# Editing a helical minibinder against multiubiquitin

The site on this Weeksellaceae multiubiquitin posed a mixed chemical problem. Exposed aromatic and aliphatic side chains lay among loops rich in acidic residues, so a binder had to cover nonpolar surface without leaving nearby charges stranded.

Target sequence, possibly only part of the protein: MNTIDKNSDMPPLKFLIDGEEFSTTQQYITGRELKDKKNIPYSTTLYLAISRPYEDELIENDSRVNLARPDIEQFFVKKKLEYSINGKDFISYKQFITGNEIRKTGNVPDNHLIYLDNPDDWDDILIGNNDFVDLAREGKEKFISKPKEKNYIIVNGTNHFWDKEYISFEEVISLSGHIMSNPNTAFTVAFENGPLSNPEGVLTNGKSVQVKHKMIFYVTATDKS

Starting binder: MTLRELFIEAIKMVAYLQNGYKINPDDFTEAKLFAFALEHPEQVARFILISEYKRRKKTKEEMKEAIKIFWEEVEKFEEELKKQ

Backbone model:
Amino acid sequence: MNTIDKNSDMPPLKFLIDGEEFSTTQQYITGRELKDKKNIPYSTTLYLAISRPYEDELIENDSRVNLARPDIEQFFVKKKLEYSINGKDFISYKQFITGNEIRKTGNVPDNHLIYLDNPDDWDDILIGNNDFVDLAREGKEKFISKPKEKNYIIVNGTNHFWDKEYISFEEVISLSGHIMSNPNTAFTVAFENGPLSNPEGVLTNGKSVQVKHKMIFYVTATDKS
Amino acid sequence: MTLRELFIEAIKMVAYLQNGYKINPDDFTEAKLFAFALEHPEQVARFILISEYKRRKKTKEEMKEAIKIFWEEVEKFEEELKKQ
């Protein structure tokens, strides 16, 4: 029902703004009217809560929202979510931001890597292009970028320069001086001093691992049993 | 919350975000969740690490151990698949 006379006869429709209950006889309400109810500045971002898996709906000042639905509409104001990239401040209205979004916003070149700068003795955390960072946590996320440097890795005690982001099982074995084509030889590749996301473990055939400066690999050749 | 529950919630959230909020990972079995983690293991590991950065619930050494256990769980799941 959407006529004026029907609105005047309806029971009050309830809705929530930041958990506070309000009532109206209007079937439709605009974002501007919602902001007026709580003296929210018109420049402030307003959302309608939507059940997972859908995203919360952005409500623009001139957008109309139908309040005559079965559920009580819950509106909320997301705070400005501050972060920095290489010391320059930025604002997000999205809870989750990707490495690609950080790269674009900060004008970070493709030949640079992005890290979350940790305040304590933690190593900086690499942020991959498709990684997600939750900005709605306490504090201000600080991102830094660094050129992809020529790293070296250590394979069976010997240093090897390695400027690729990843190294495969086959590549490590090649650097160790072994030839994989021997069908009677099985190889085990172990590593340590890797990135915080993969600090140590076993690298298996067909797999690759992310490289960190001074990452250590151990190649063992054994007879197949 | 156990480490396994932490891994499950992290995998669910990465799956949710990566699919543009268009799936409901609460409907996934643990096997389906670990199959997703097997395809994106470092991404899930980084999400776990990033998510704990500001909570300060664990020391740096506890987080290193948790990440190690995560990789062990993923590798165990992969080994079970190979037996089939």

Every structure and outcome here was computed, with no affinity measurement behind it. In each round, a script edited the binder that ranked best so far, called the reference.

## Round 1: Y16R/F47Y

Binder Tyr16 lay against target Arg52 and Pro53, and binder Phe47 against target Phe96 and Phe132. The variant ranked far worse, and the model could not place it reliably. Arginine beside arginine, or a hydroxyl among phenyl rings, could each have been responsible.

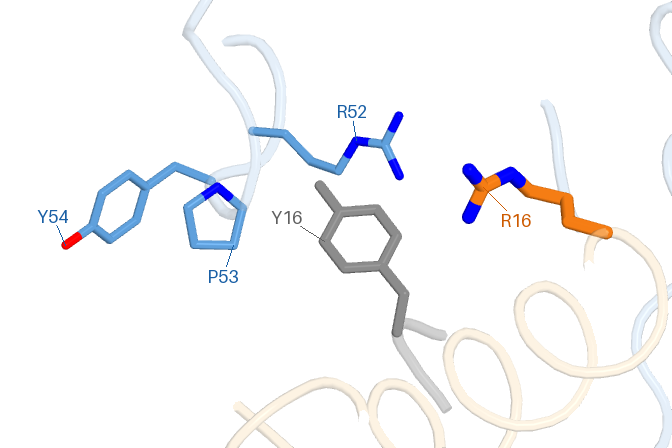
Y16R overlaid on the earlier pose near target Arg52 and Pro53, with the old side chain gray, the new orange and target residues blue. In every panel, a dashed line is a polar contact in that particular model; only those that persist from model to model count as bonds in the text.

## Round 2: L38Y/K60R

Binder Leu38 grazed target Lys207, while binder Lys60 contacted target Trp122 and Asp123. Predicted binding was essentially unchanged, so the starting design remained the reference. Tyr38 hydrogen-bonded to target Lys207; Arg60 kept the Asp123 salt bridge but left the tryptophan, perhaps an even trade.

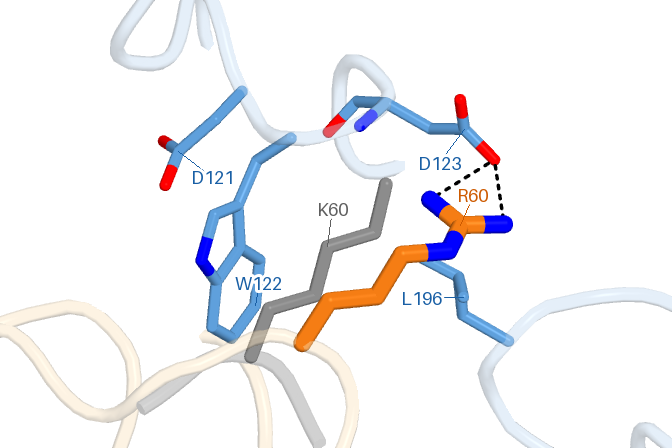
K60R near target Trp122 and Asp123.

## Round 3: I67M

Ile67, on the binder's fourth helix, rested against target Ser197. Methionine was superior by the score and was carried forward. It also reached target Pro199, suggesting that a longer, flexible side chain followed this loop better.

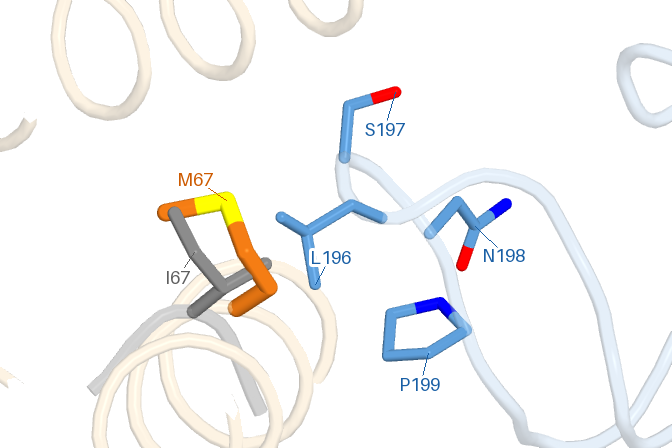
I67M beside target Ser197 and Pro199.

## Round 4: S51R/Y53R

On the binder's third helix, Ser51 had no steady partner, while Tyr53 lay across target Leu116, Asn118, Pro119 and Ile125. The pair improved predicted binding and became the reference. Arg51 formed a salt bridge with target Glu60, despite the nearby positive charge of target Arg137. Arg53 engaged target Glu141, Asn118 and Trp122. Charge complementarity plausibly helped, but neither edit was isolated.

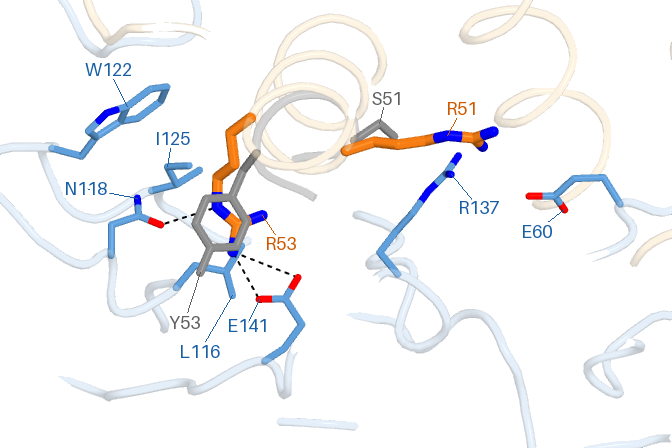
S51R/Y53R among target Glu60, Trp122, Arg137 and Glu141.

## Round 5: Q43T/I50V

Binder Gln43 hydrogen-bonded to the backbone of target Asn130, and binder Ile50 nestled among target Leu116, Ile125, Ile127 and Val133. This variant was far less likely to bind, by the model, and was set aside. No dependable pose emerged; either shortened side chain may have fallen short of its partners.

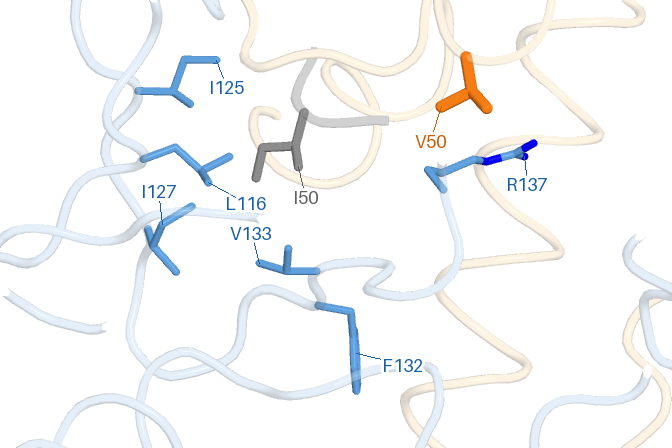
I50V overlaid on the earlier pose among target Leu116, Ile125, Ile127 and Val133.

## Round 6: L49I/K64V

Binder Leu49 touched target Ile125, Leu196 and Ser197, and binder Lys64 lay along target Leu196 and Pro199. The ranking hardly moved, and the reference stood. Ile49 kept the same partners and Val64 retained the proline, so the nonpolar cover apparently remained adequate.

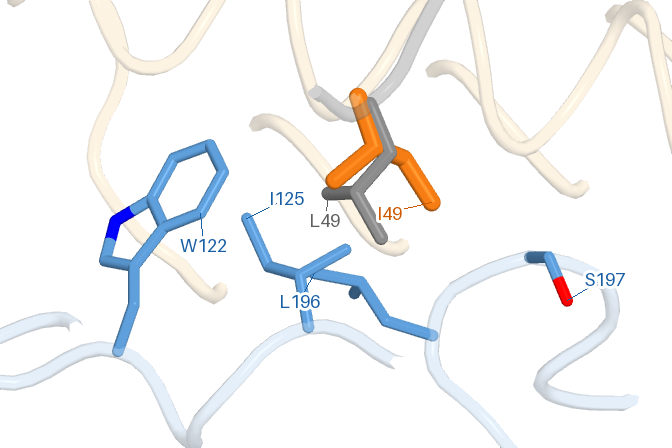
L49I near target Ile125, Leu196 and Ser197.

## Round 7: R53P

Binder Arg53 linked target Asn118, Trp122 and Glu141. Proline scored about level and was not adopted. It kept only the tryptophan contact, while binder Ile50 and Arg51 found additional partners. Since proline also tends to disrupt helices, the tolerance was surprising; the arginine's polar bonds seemed dispensable.

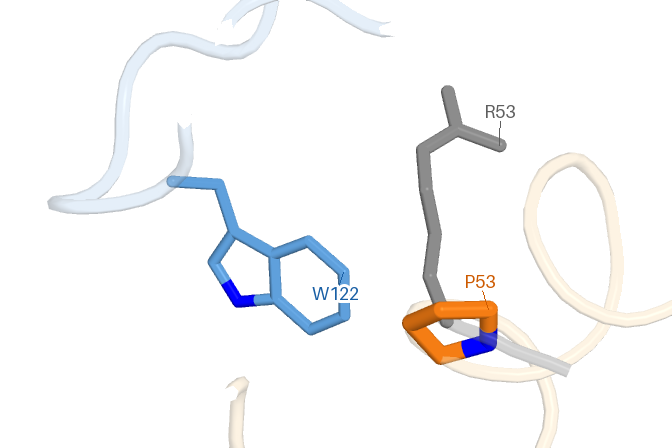
R53P beside target Trp122, with the old binder overlaid on the new pose.

## Round 8: Q18K/Q43A

Binder Gln18 brushed target Phe132, and binder Gln43 bonded to the target's Asn130 backbone. Predicted binding was reduced, and the edits were dropped. Lys18 settled against Phe132, but Ala43 only grazed target Asp131. The lost hydrogen bond was a plausible cause, although binder Ile50 also slipped off target Ile125.

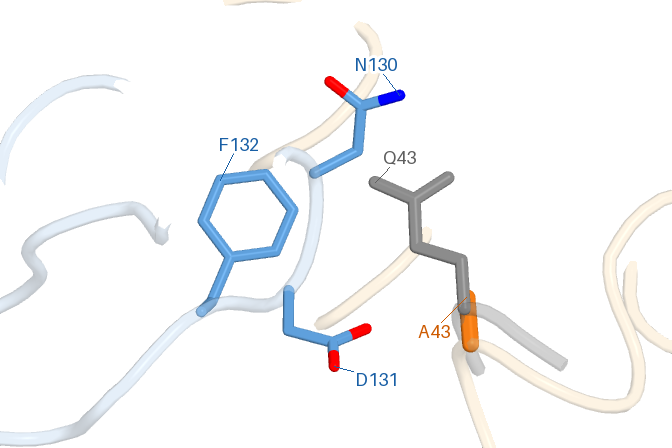
Q43A near target Asn130 and Asp131.

## Round 9: Y21H/E75R

Tyr21, in a binder loop, leaned on target Tyr42 and Ser43; binder Glu75 had no lasting contact. The variant ranked alongside the reference without replacing it. His21 hydrogen-bonded to target Glu55, and Arg75 skimmed target Val202. The loop apparently could swap partners at little cost.

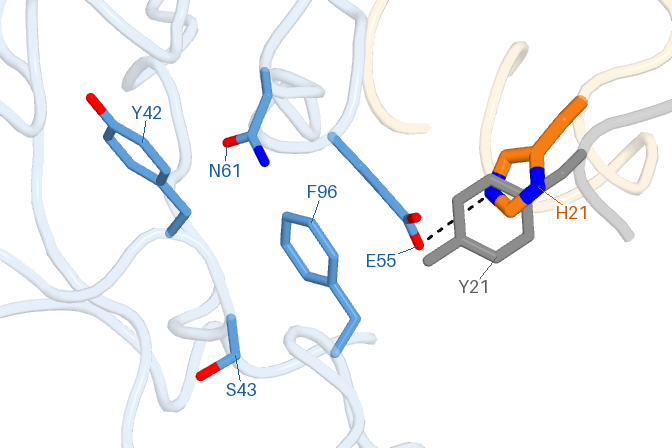
Y21H near target Tyr42, Ser43 and Glu55.

## Round 10: R51T

Binder Arg51 paired with target Glu60, close to target Arg137. Threonine left predicted binding much the same, and arginine stayed. The salt bridge vanished, while binder Lys54 regained contact with target Arg137 and Glu141. That recovery, or relief of repulsion, may have offset the loss.

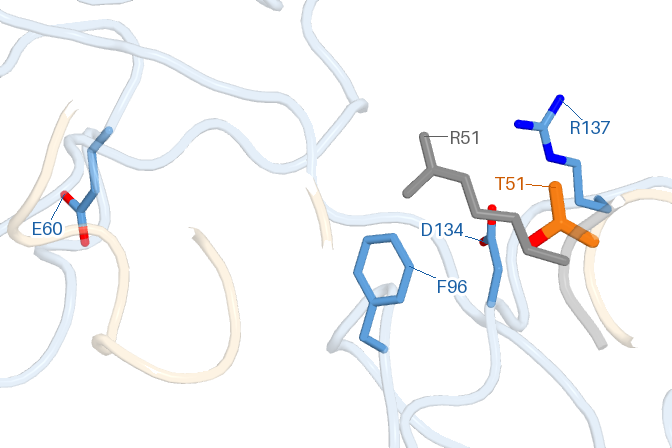
R51T near target Glu60 and Arg137.

## Round 11: N24R/Q43Y

Binder Asn24 had no stable partner, whereas binder Gln43 held the backbone of target Asn130. The pair was inferior by the score and was discarded. Arg24 stayed unengaged, and Tyr43 touched Asn130 without the hydrogen bond. That bond had again gone missing in a poorer design, though again alongside another edit.

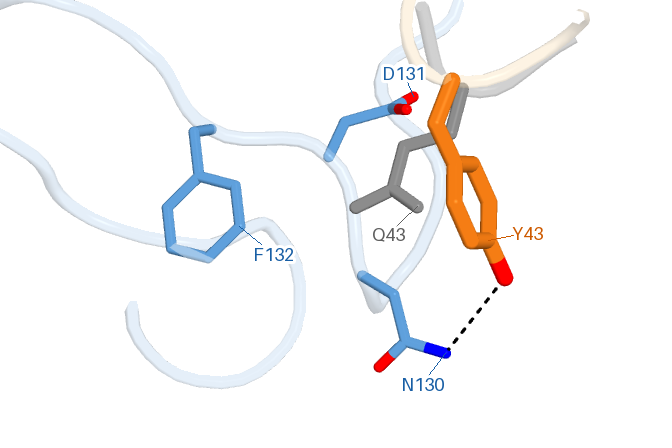
Q43Y beside target Asn130.

## Round 12: E42D/K58F

Binder Glu42 contacted target Tyr166, and Lys58, in a binder loop, just reached target Trp122. By the model, this variant was more likely to bind, and it became the reference. Both new residues kept much the same contacts, but binder Lys54 and Arg55 now lay against target Arg137, and binder Lys57 paired with target Glu138. The benefit may have been indirect, and neither edit could be credited alone.

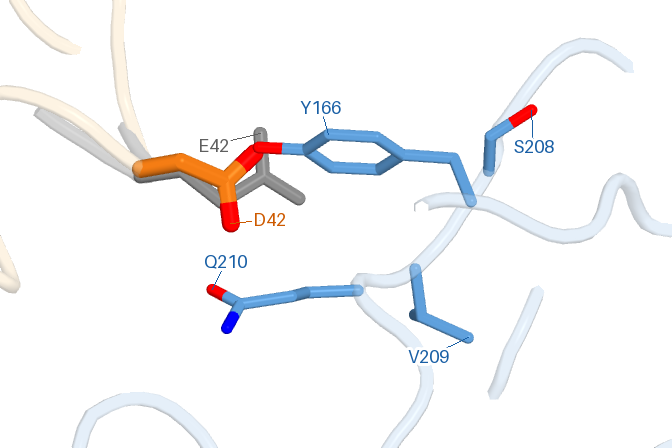
E42D near target Tyr166 and Gln210.

## Round 13: V14Y/R53L

Binder Val14 skirted target Phe132, while binder Arg53 contacted target Leu116, Asn118, Trp122 and Glu141. The variant ranked worse and was not kept. Tyr14 met Phe132, Leu53 disengaged, and binder Gln18 and Gln43 lost their contacts. Because proline had been tolerated at 53, the missing salt bridge seemed an insufficient explanation; the bulky tyrosine may have displaced its neighbors.

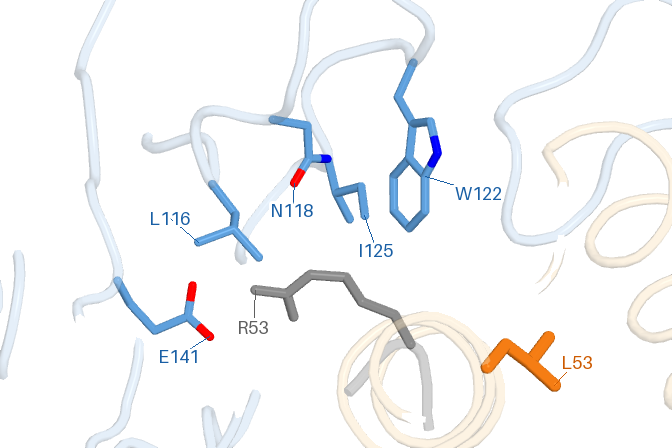
R53L near target Leu116, Trp122 and Glu141.

## Round 14: R51K

Binder Arg51 still formed its salt bridge with target Glu60. Lysine sharply reduced predicted binding and was rejected. The model found no trustworthy pose. Lysine preserves the charge, and threonine had been tolerated earlier, so the contacts did not explain this result.

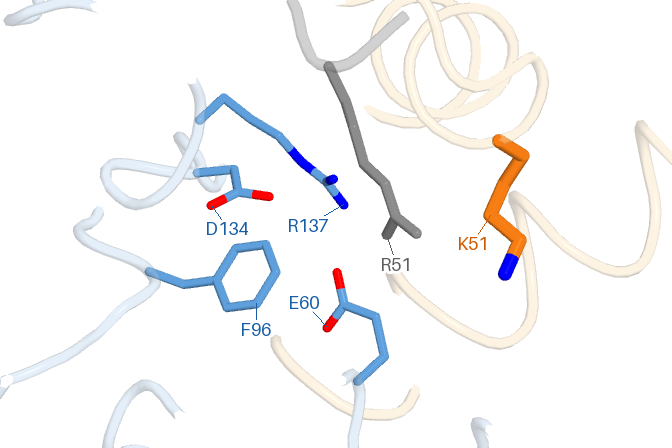
R51K overlaid on the earlier pose near target Glu60 and Arg137.

## Round 15: I50Y

Binder Ile50 filled the aliphatic patch of target Leu116, Ile125, Ile127 and Val133. Tyrosine was inferior by the score, so isoleucine remained. The new side chain hydrogen-bonded to target Asp131 and the Leu126 backbone but left Leu116, and binder Lys54 lost its hold on target Arg137 and Gly139. Shape probably mattered more here than added polar bonds.

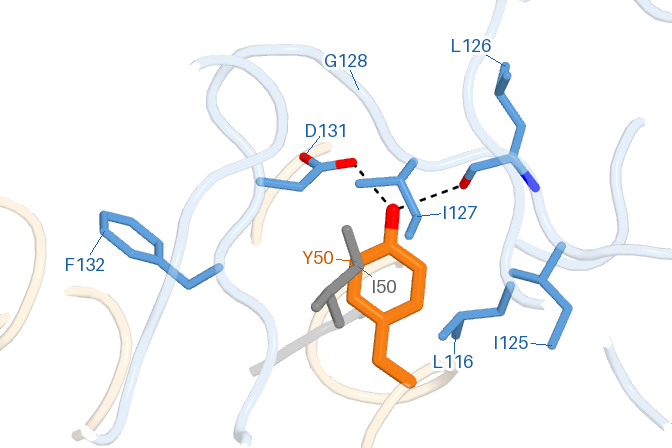
I50Y among target Leu116, Ile125, Leu126 and Asp131.

## Round 16: M13F/Y21L

Met13, on the binder's first helix, touched target Phe96, and binder Tyr21 touched target Tyr42 and Ser43. The model judged the pair less likely to bind, and the reference held. Phe13 retained Phe96, Leu21 found no steady partner, and binder Arg51 lost target Glu60. Either added bulk at 13 or the detached loop could have shifted the fit.

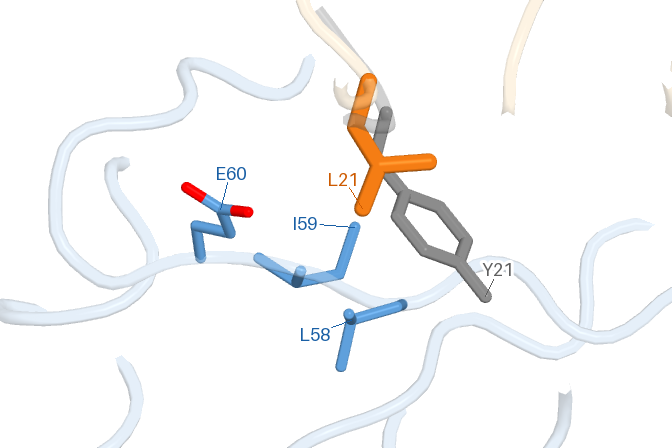
Y21L near target Leu58, Ile59 and Glu60, with the old binder overlaid on the new pose.

## Round 17: F47V

Binder Phe47 sat against target Phe96 and Phe132. Valine ranked far worse and was abandoned. It lost Phe96 and scarcely reached Phe132, suggesting that a full ring was needed to span them. Together with round 1, this pointed to phenylalanine in particular.

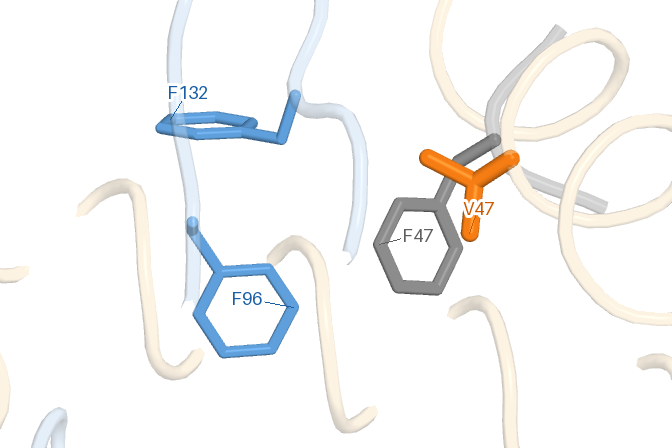
F47V beside target Phe96 and Phe132.

## Round 18: K57Y/W71R

Binder Lys57 paired with target Glu138, while binder Trp71 lay on target Asn198 and hydrogen-bonded to the Ser197 backbone. Predicted binding fell steeply, and the reference was retained. With no credible pose to inspect, the loss of the salt bridge could not be separated from that of the indole.

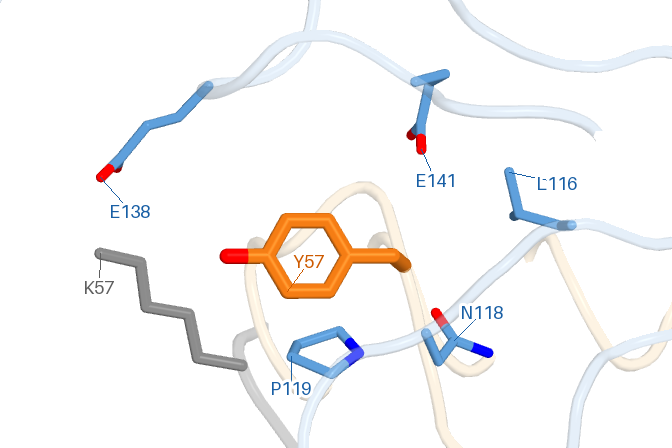
K57Y overlaid on the earlier pose near target Glu138 and Glu141.

## The resulting design

The best design, from round 12, carried E42D/S51R/Y53R/K58F/I67M. It ranked far better than the start, with a confidently predicted interface.

Final binder: MTLRELFIEAIKMVAYLQNGYKINPDDFTEAKLFAFALEHPDQVARFILIRERKRRKFTKEEMKEAMKIFWEEVEKFEEELKKQ

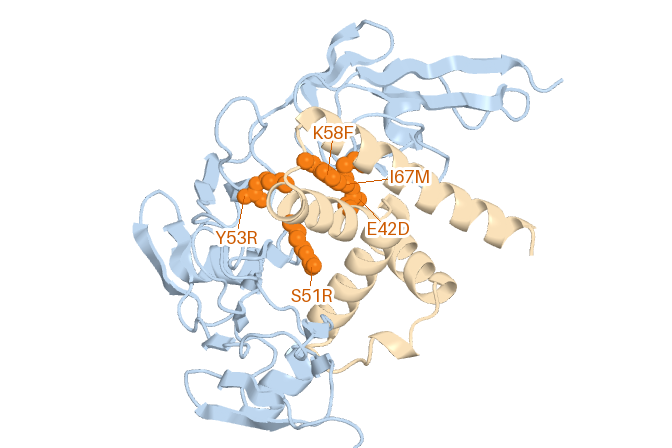
The final complex, with target pale blue, binder pale orange and side chains differing from the start as orange spheres.

## What this target wants

The predictions favored a closely fitted nonpolar center on the binder's third helix: phenylalanine at 47 against target Phe96 and Phe132, and isoleucine at 50 in the patch around target Ile125. Single edits that shrank the first or enlarged the second ranked worse. Binder Met13 and Leu17 added nonpolar cover, position 49 accepted leucine or isoleucine, and methionine was preferred to isoleucine at 67, beside the target's Ser197 loop.

Around that center, the favored design kept backbone hydrogen bonds from binder Gln43 and Trp71, although both were tested only in paired edits. Binder Arg46, Arg53, Lys54 and Lys57 met target Asp131, Glu141 and Glu138, yet the salt bridges from binder positions 51 and 53 could each be lost at little predicted cost. The predictions argued against lysine at 51, against trading the nonpolar fit for extra hydrogen bonds, and against assuming that a conservative edit is harmless.